# Reading a binder interface on a Brevundimonas head-tail joining protein

A phenylalanine stands out among the aliphatic side chains and arginines at this site on the head-tail joining protein from Brevundimonas. Facing it is a helical, 63-residue minibinder.

Target: MAGLSERRARILASVYRTFGEAATWTPIAGGSAVPATVRRVVGEAVLNWGESEAVVPTLTLRVRVSEVASPSEGDLVTFGADLIRLIAEPRLEPLGLEWLCEAKASAT

Starting binder: SSEENAALEAYVRKLFSQFRKNPGDEEVKKELTKVLDKAMKYNIDILMSVMDLLEELEEEEEQ

In silico complex, binder last:
């Protein structure tokens, strides 16, 4: 019988097959670009500027630790013609299986 | 409780169905992402049941 770790990996594979998009992950530190399946998740953030609040769109990229072991702020993720760049240091989700990467569209 | 788990499973199945019909619906995608994260963390058996069914359906469609 498969253990919990194996079951979670199988579920994640199915999630990525359903929601993931083929991408190329290029480390800012250098080295070879690697293929990865990446989930793009749009969200919203509330910003406080003095007495004002703003709701701005956010973009989070999710990628499995098994596909990209050490992502960093500044990494470039290419989805065909769409260039997306990490704008903060990635964080691990609570189970340690995926990186959560705040990102935005990039010209280069 | 088992009633809450059954309700969650039904909701996840409904969201998957909506997403498959319209993959461009960002509101459904966002809601499904939130629900899957919670299920992965707290209700993984329910999530596995739903994902196993969807994998079976995908295999049937490919044939």
């Amino acid at each position: 019988m498969a253990g919990l770790s194996e079951r979670r990996a199988r579920i994640l594979a199915s999630v990525y097959r359903t929601f993931g998009e083929a991408a190329t992950w290029t480390p800012i530190a250098g080295g070879s670009a690697v293929p990865a399946t990446v989930r793009r998740v749009v969200g919203e953030a509330v910003l406080n500027w003095g007495e004002s609040e703003a709701v701005v769109p956010t973009l989070t990229l999710r990628v499995r630790v098994s596909e990209v072991a050490s992502p960093s702020e500044g990494d470039l993720v290419t989805f065909g013609a769409d260039l997306i760049r990490l704008i903060a240091e990635p964080r691990l989700e609570p189970l340690g299986l995926e990186w959560l990467c705040e990102a935005k569209a990039s010209a280069t | 409780s088992s009633e809450e788990n059954a309700a969650l499973e039904a909701y996840v199945r409904k969201l998957f169905s909506q997403f498959r019909k319209n993959p461009g619906d960002e509101e459904v995608k966002k809601e499904l992402t939130k629900v899957l994260d919670k299920a992965m963390k707290y209700n993984i058996d329910i999530l596995m049941s739903v994902m196993d069914l969807l994998e079976e359906l995908e295999e049937e469609e490919e044939q």

Every structure and every shift in binding described here is predicted, not measured. Changes are always in the binder, and each candidate is compared with the baseline, the best design so far.

## p.Phe16Lys, p.Phe19Gln, p.Glu26Val, p.Lys29Glu

Do these changes weaken predicted binding? Yes, and no reliable pose emerges. In the baseline, both helix 1 phenylalanines rest against target Thr18 and Phe19, Lys29 hydrogen-bonds to the target's Arg40 backbone, and Glu26 grazes target Val42. Polar replacements probably cover the aromatic patch poorly.

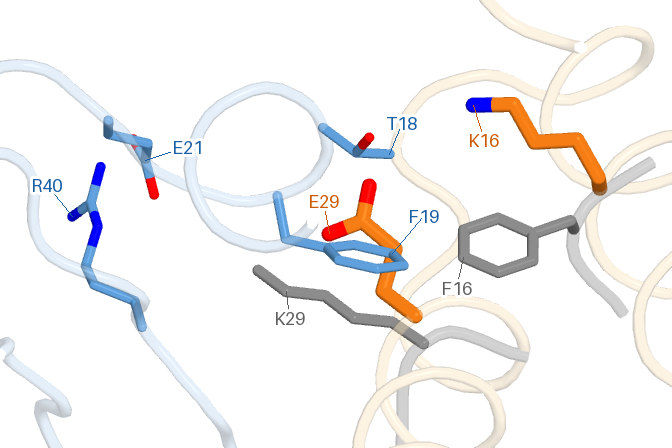
p.Lys29Glu and p.Phe16Lys, overlaid on the earlier pose near target Thr18, Phe19 and Arg40, with old side chains gray, new ones orange and target residues blue. The close-ups each come from a single predicted structure, whose polar contacts are dashed; the text follows the consensus of the predictions, so the two can differ.

## p.Glu26Lys, p.Lys30Ala, p.Leu36Asn, p.Asp52Thr

Is the predicted effect on affinity enhancing, neutral or detrimental? Detrimental, with the pose unresolved. Leu36, in helix 2, meets target Phe19, and asparagine may be too polar for that ring. The other replaced residues contribute little contact.

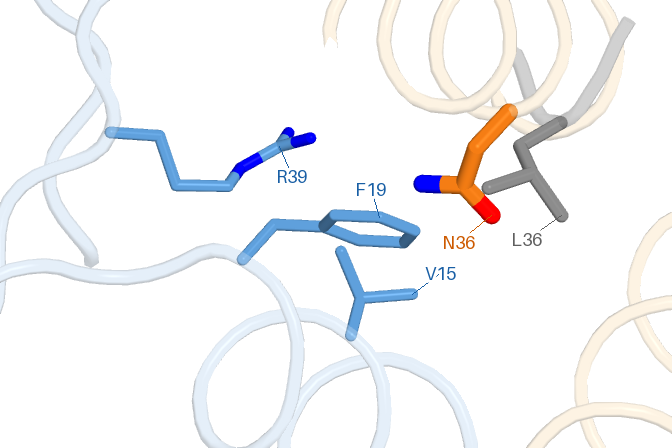
p.Leu36Asn beside target Val15, Phe19 and Arg39.

## p.Phe16Lys, p.Ile44Glu, p.Asp45Ala, p.Met51Thr

If the baseline acquires these, which way would predicted binding move? Downward, most likely. The candidate has no dependable placement. Besides Phe16, it replaces the helix 3 residues touching target Leu4 (Ile44) and Ile11 (Met51), so the loss could be shared.

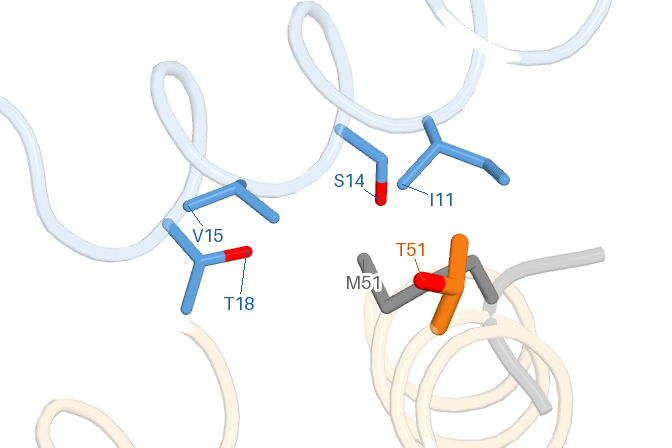
p.Met51Thr beside target Ile11, Ser14, Val15 and Thr18.

## p.Gly24Asn, p.Asp37Glu, p.Ile44Pro

Does the modelled association become less stable? No, stability is about the same, and the baseline stays. Glu37 preserves the salt bridge to target Arg62, though its like-charged target neighbor becomes Glu93 instead of Glu98. Pro44 still touches target Leu4, and loop position 24 remains uninvolved.

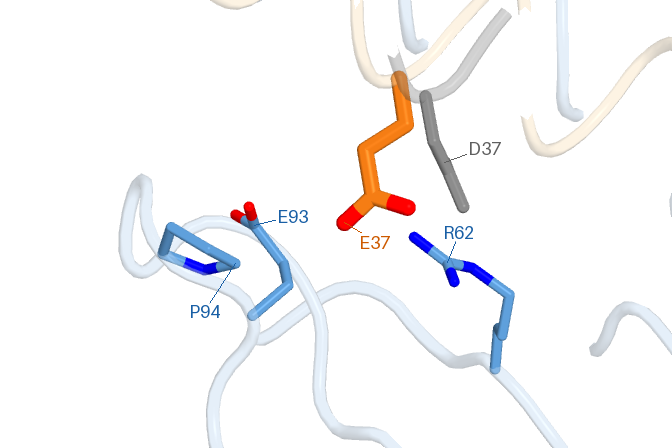
p.Asp37Glu beside target Arg62, Glu93 and Pro94.

## p.Glu26Lys, p.Ile44Leu, p.Asp45Ser, p.Leu47Glu

Where does this candidate land in predicted binding? Below the baseline, without a trustworthy pose. Leu47 lies against target Ile11, where burying a carboxylate could be costly. Leucine at 44 is chemically the milder change.

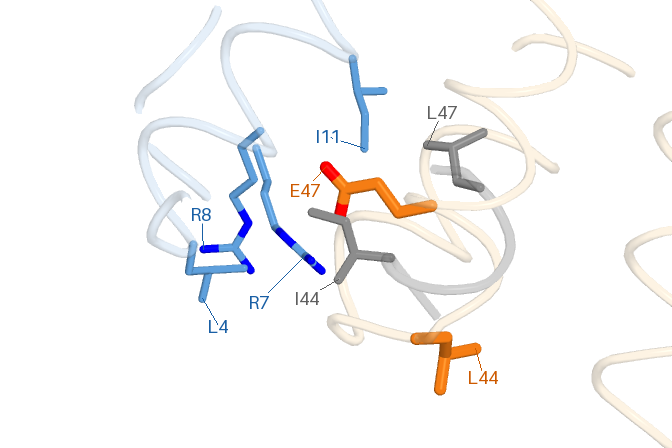
p.Leu47Glu and p.Ile44Leu, overlaid on the earlier pose near target Leu4, Arg7, Arg8 and Ile11.

## p.Phe19Gln, p.Leu32Met, p.Met40His, p.Glu55Lys

Are these harmful or helpful to predicted binding? Harmful, apparently, and the pose is uncertain. Met40 nestles among target Arg8, Ile11, Leu12 and Leu95, a largely nonpolar niche that histidine may fit badly. Lys55 reverses the charge that pairs with target Arg10, while changes at 19 and 32 alter the cover over target Phe19.

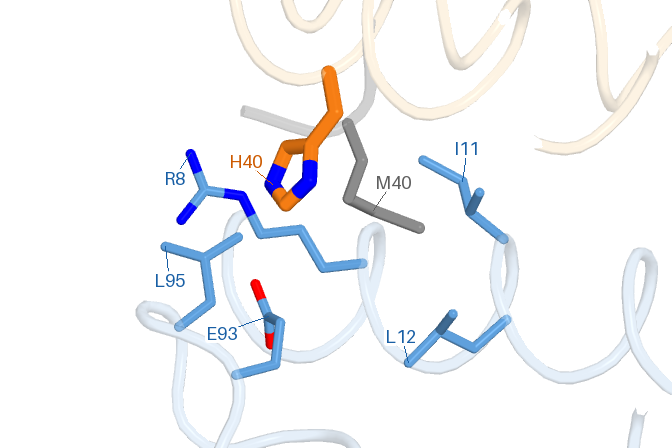
p.Met40His among target Arg8, Ile11, Leu12 and Leu95.

## p.Glu26Met, p.Thr33Val, p.Ile44Asp

Does this trio weaken modelled binding? Yes, and placement becomes unreliable. Glu26 and Thr33 only brush the target's strands, so suspicion falls on Asp44, which puts a charge where isoleucine meets target Leu4.

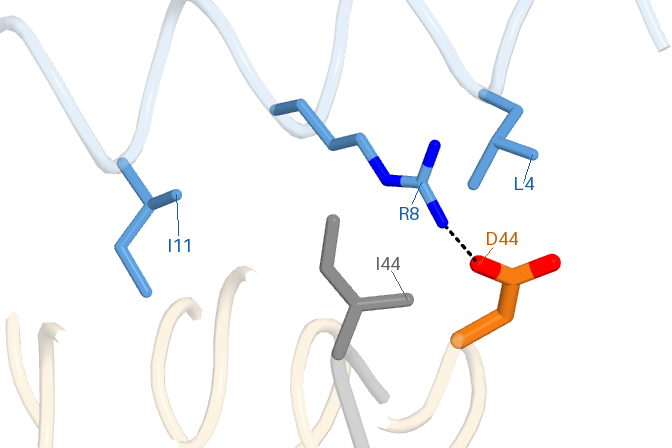
p.Ile44Asp beside target Leu4, Arg8 and Ile11.

## p.Phe19Asp, p.Leu47Ile, p.Glu55Asp

How would you classify the predicted effect on affinity? Detrimental, with no settled pose. Aspartate at 19 removes the ring that contacts target Thr18 and Phe19. Ile47 alters the shape facing target Ile11, and the shorter Asp55 may not reach target Arg10.

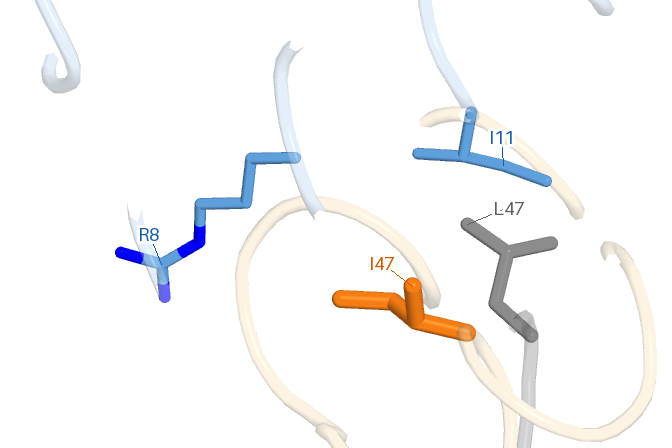
p.Leu47Ile beside target Arg8 and Ile11.

## p.Asp37Glu, p.Met40Ala, p.Ile44Pro, p.Glu55Leu

With these added, which direction would computed binding take? Downward, most likely, and the pose is unclear. Glu37 and Pro44 are tolerated together earlier, which points toward the other changes. Ala40 would leave methionine's niche largely empty, and Leu55 cannot form the salt bridge with target Arg10.

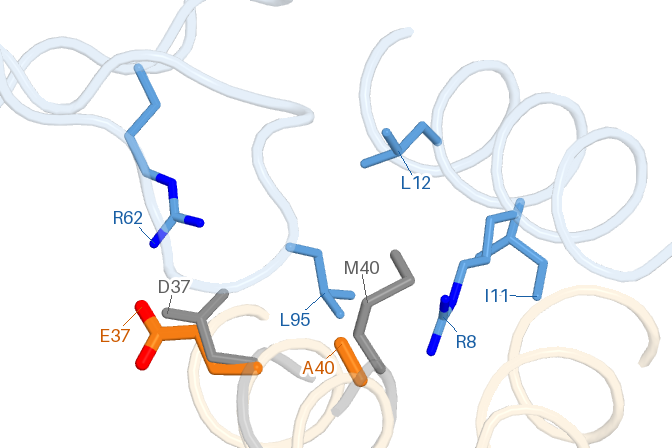
p.Met40Ala and p.Asp37Glu, overlaid on the earlier pose near target Ile11, Leu12, Arg62 and Leu95.

## p.Phe16Met, p.Met40Ala, p.Glu58Ala

Do these make the predicted association less stable? Yes, and no convincing complex forms. Glu58 only skims target Arg17 and Thr18, and Met16 stays nonpolar, so shrinking Met40 is again a plausible cause.

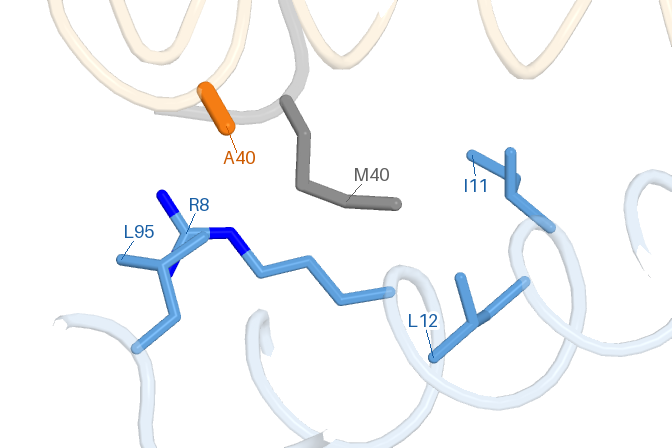
p.Met40Ala among target Arg8, Ile11, Leu12 and Leu95.

## p.Thr33Met, p.Lys41Glu, p.Met51Glu

Where does this candidate's predicted binding stand against the baseline? Far above it, and it becomes the new baseline. Met33 reaches target Phe19, where threonine only brushes the strands. Glu51 keeps methionine's contact with target Ile11 and adds salt bridges to target Arg7 and Arg10, suiting a spot where nonpolar surface meets positive charge. Glu41 still touches target Pro94, despite nearing the like-charged target Glu93.

Elsewhere, Asp37 gains a salt bridge to target Arg39 and Leu54 meets target Ile11, while Phe16 leaves target Phe19 and Lys29 loses its hydrogen bond. No single change can claim the gain.

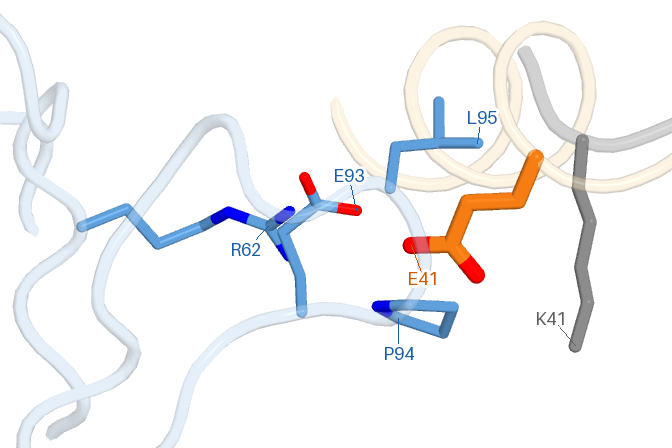
p.Lys41Glu beside target Arg62, Glu93, Pro94 and Leu95.

## p.Phe19Arg, p.Asp37Asn, p.Met48Tyr, p.Glu51Phe

Does this set harm or help predicted binding? It harms it greatly, leaving no credible pose. Asn37 and Phe51 remove charges that pair with target arginines on both the strands and the helix. Arg19 brings charge to target Phe19, and Tyr48 adds bulk where methionine lies along target Arg7.

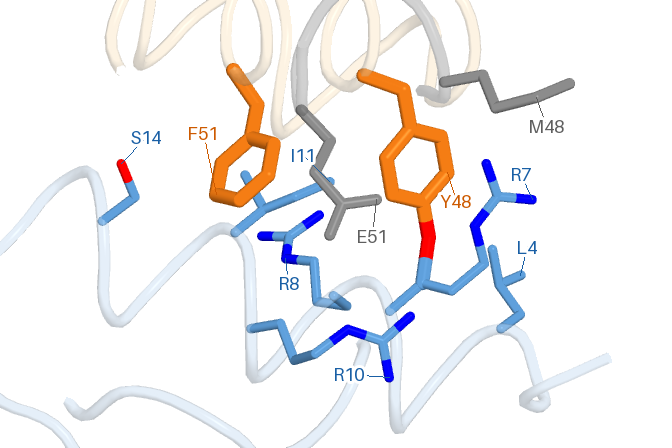
p.Glu51Phe and p.Met48Tyr near target Arg7, Arg10 and Ile11.

## p.Lys21Glu, p.Leu47Ala, p.Glu58Ala

Do these weaken predicted binding? No, they strengthen it, and all carry forward. Ala47 still touches target Ile11, so leucine's bulk seems unnecessary. Ala58 rests against target Arg17, giving up glutamate's salt bridge there and its hydrogen bond to target Ser14. Position 21 has no steady contact.

Lys30 gains a hydrogen bond to the target's Val42 backbone, Glu41 gains a backbone hydrogen bond with target Arg8, and Ile44 reaches target Arg7. Smaller side chains may let the helices settle differently.

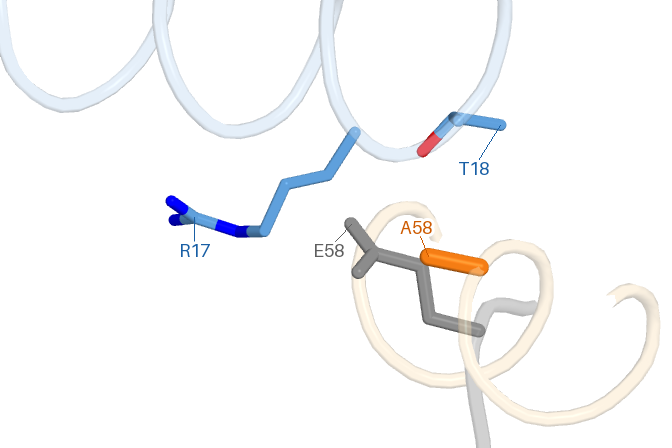
p.Glu58Ala near target Arg17 and Thr18, with the old binder overlaid on the new pose.

## p.Leu36Phe, p.Glu41Gln, p.Asp45Val

Is the computed effect on affinity enhancing, neutral or detrimental? Neutral, so the baseline holds. Phe36 lies against target Ile11, Leu12 and Val15, where leucine by now only grazes Val15 and Phe19. However, Gln41 loses contact with target Arg8 and Leu95, and Val45 forfeits a salt bridge with target Arg7. Gains and losses may cancel.

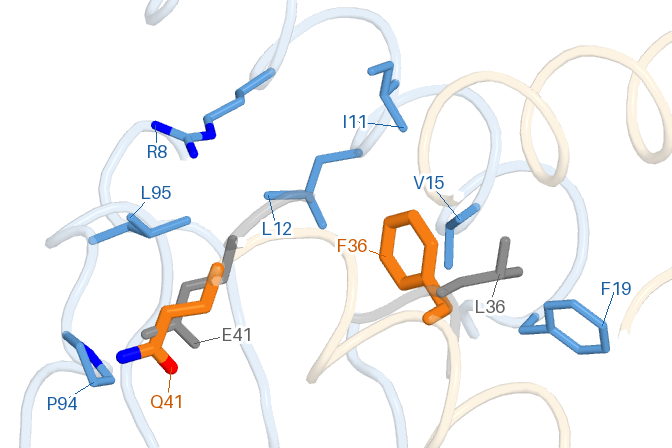
p.Glu41Gln and p.Leu36Phe near target Arg8, Ile11, Leu12, Val15 and Pro94.

## p.Leu32Tyr, p.Leu36Ala, p.Ile44Val

Supposing the baseline takes these on, where would predicted binding go? Sharply downward, most likely, with no firm pose. Tyr32 may crowd target Phe19, which leucine contacts. Ala36 trims the neighboring nonpolar surface, and Val44 shortens a side chain touching target Leu4, Arg7 and Arg8, though proline's earlier tolerance argues against size alone mattering at 44.

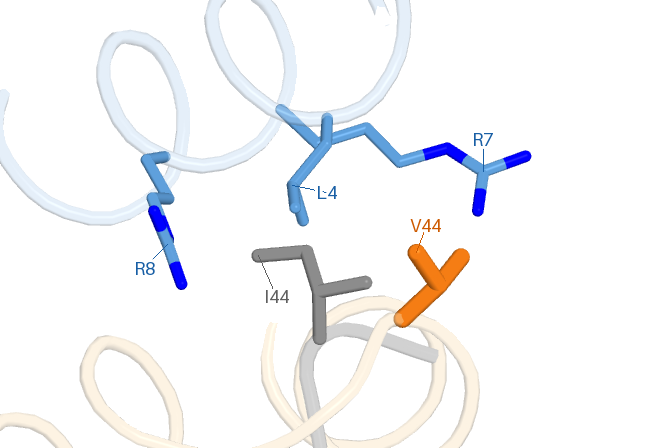
p.Ile44Val beside target Leu4, Arg7 and Arg8.

## p.Lys34Arg, p.Ala39Leu, p.Leu53Asp, p.Leu57Ile

Is the modelled association less stable with these? No, it becomes more stable, and the candidate replaces the baseline. Ile57 touches target Thr18 just as leucine does, and the other positions have no steady target contact before or after. The contacts do not explain this gain.

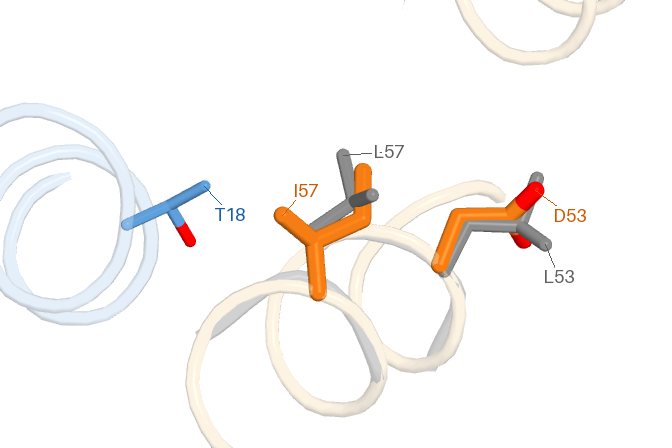
p.Leu57Ile and p.Leu53Asp, shown with target Thr18.

## p.Met40Trp, p.Ile44Glu, p.Glu51Gln, p.Leu54Ile

Where does predicted binding land relative to the baseline? Far below it, with the pose undetermined. Tryptophan may overfill the niche at target Ile11 and Leu12. Glu44 puts charge beside target Leu4, and Gln51 cannot keep the salt bridge to target Arg10. Ile54 reshapes a side chain that spans the target helix from Ile11 to Phe19.

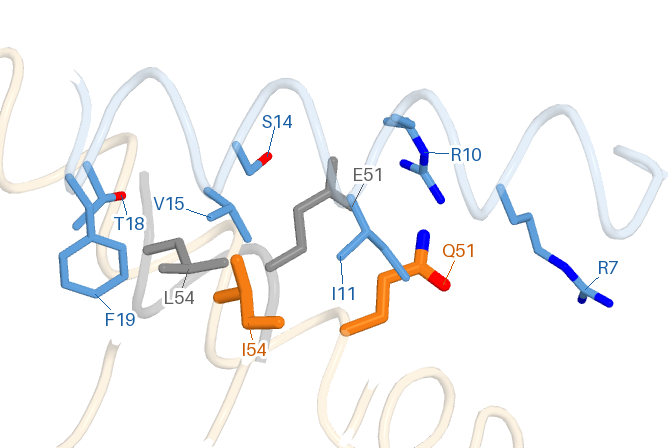
p.Leu54Ile and p.Glu51Gln near target Arg10, Ile11, Val15, Thr18 and Phe19.

## The resulting design

The best design carries p.Lys21Glu, p.Thr33Met, p.Lys34Arg, p.Ala39Leu, p.Lys41Glu, p.Leu47Ala, p.Met51Glu, p.Leu53Asp, p.Leu57Ile and p.Glu58Ala. Its predicted binding is far better than the start's, and its interface is confidently modelled.

Final binder: SSEENAALEAYVRKLFSQFRENPGDEEVKKELMRVLDKLMEYNIDIAMSVEDDLEEIAEEEEQ

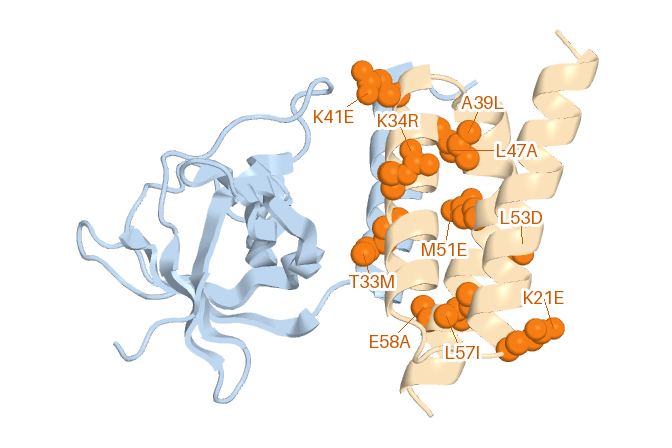
The final complex, with the target pale blue, the binder pale orange and side chains that differ from the start as orange spheres.

## What this target wants

The predictions favor nonpolar cover along the target helix. Binder Phe19, Leu32 and Met33 surround target Phe19, Leu36 meets Val15, Met40 sits against Ile11 and Leu12, Ile44 covers Leu4, and Leu54 runs from Ile11 to Phe19. Alanine suffices at binder positions 47 and 58.

They also favor acidic partners for the target's arginines: binder Asp37 for Arg39 and Arg62, Asp45 for Arg7, Glu51 for Arg10, and Glu55 for Arg17.

They disfavor candidates that replace Met40, put polar side chains at binder position 19, place acids at 44 or 47, or remove the acid at 37, 51 or 55. Because changes always come in groups, each of these preferences remains an inference.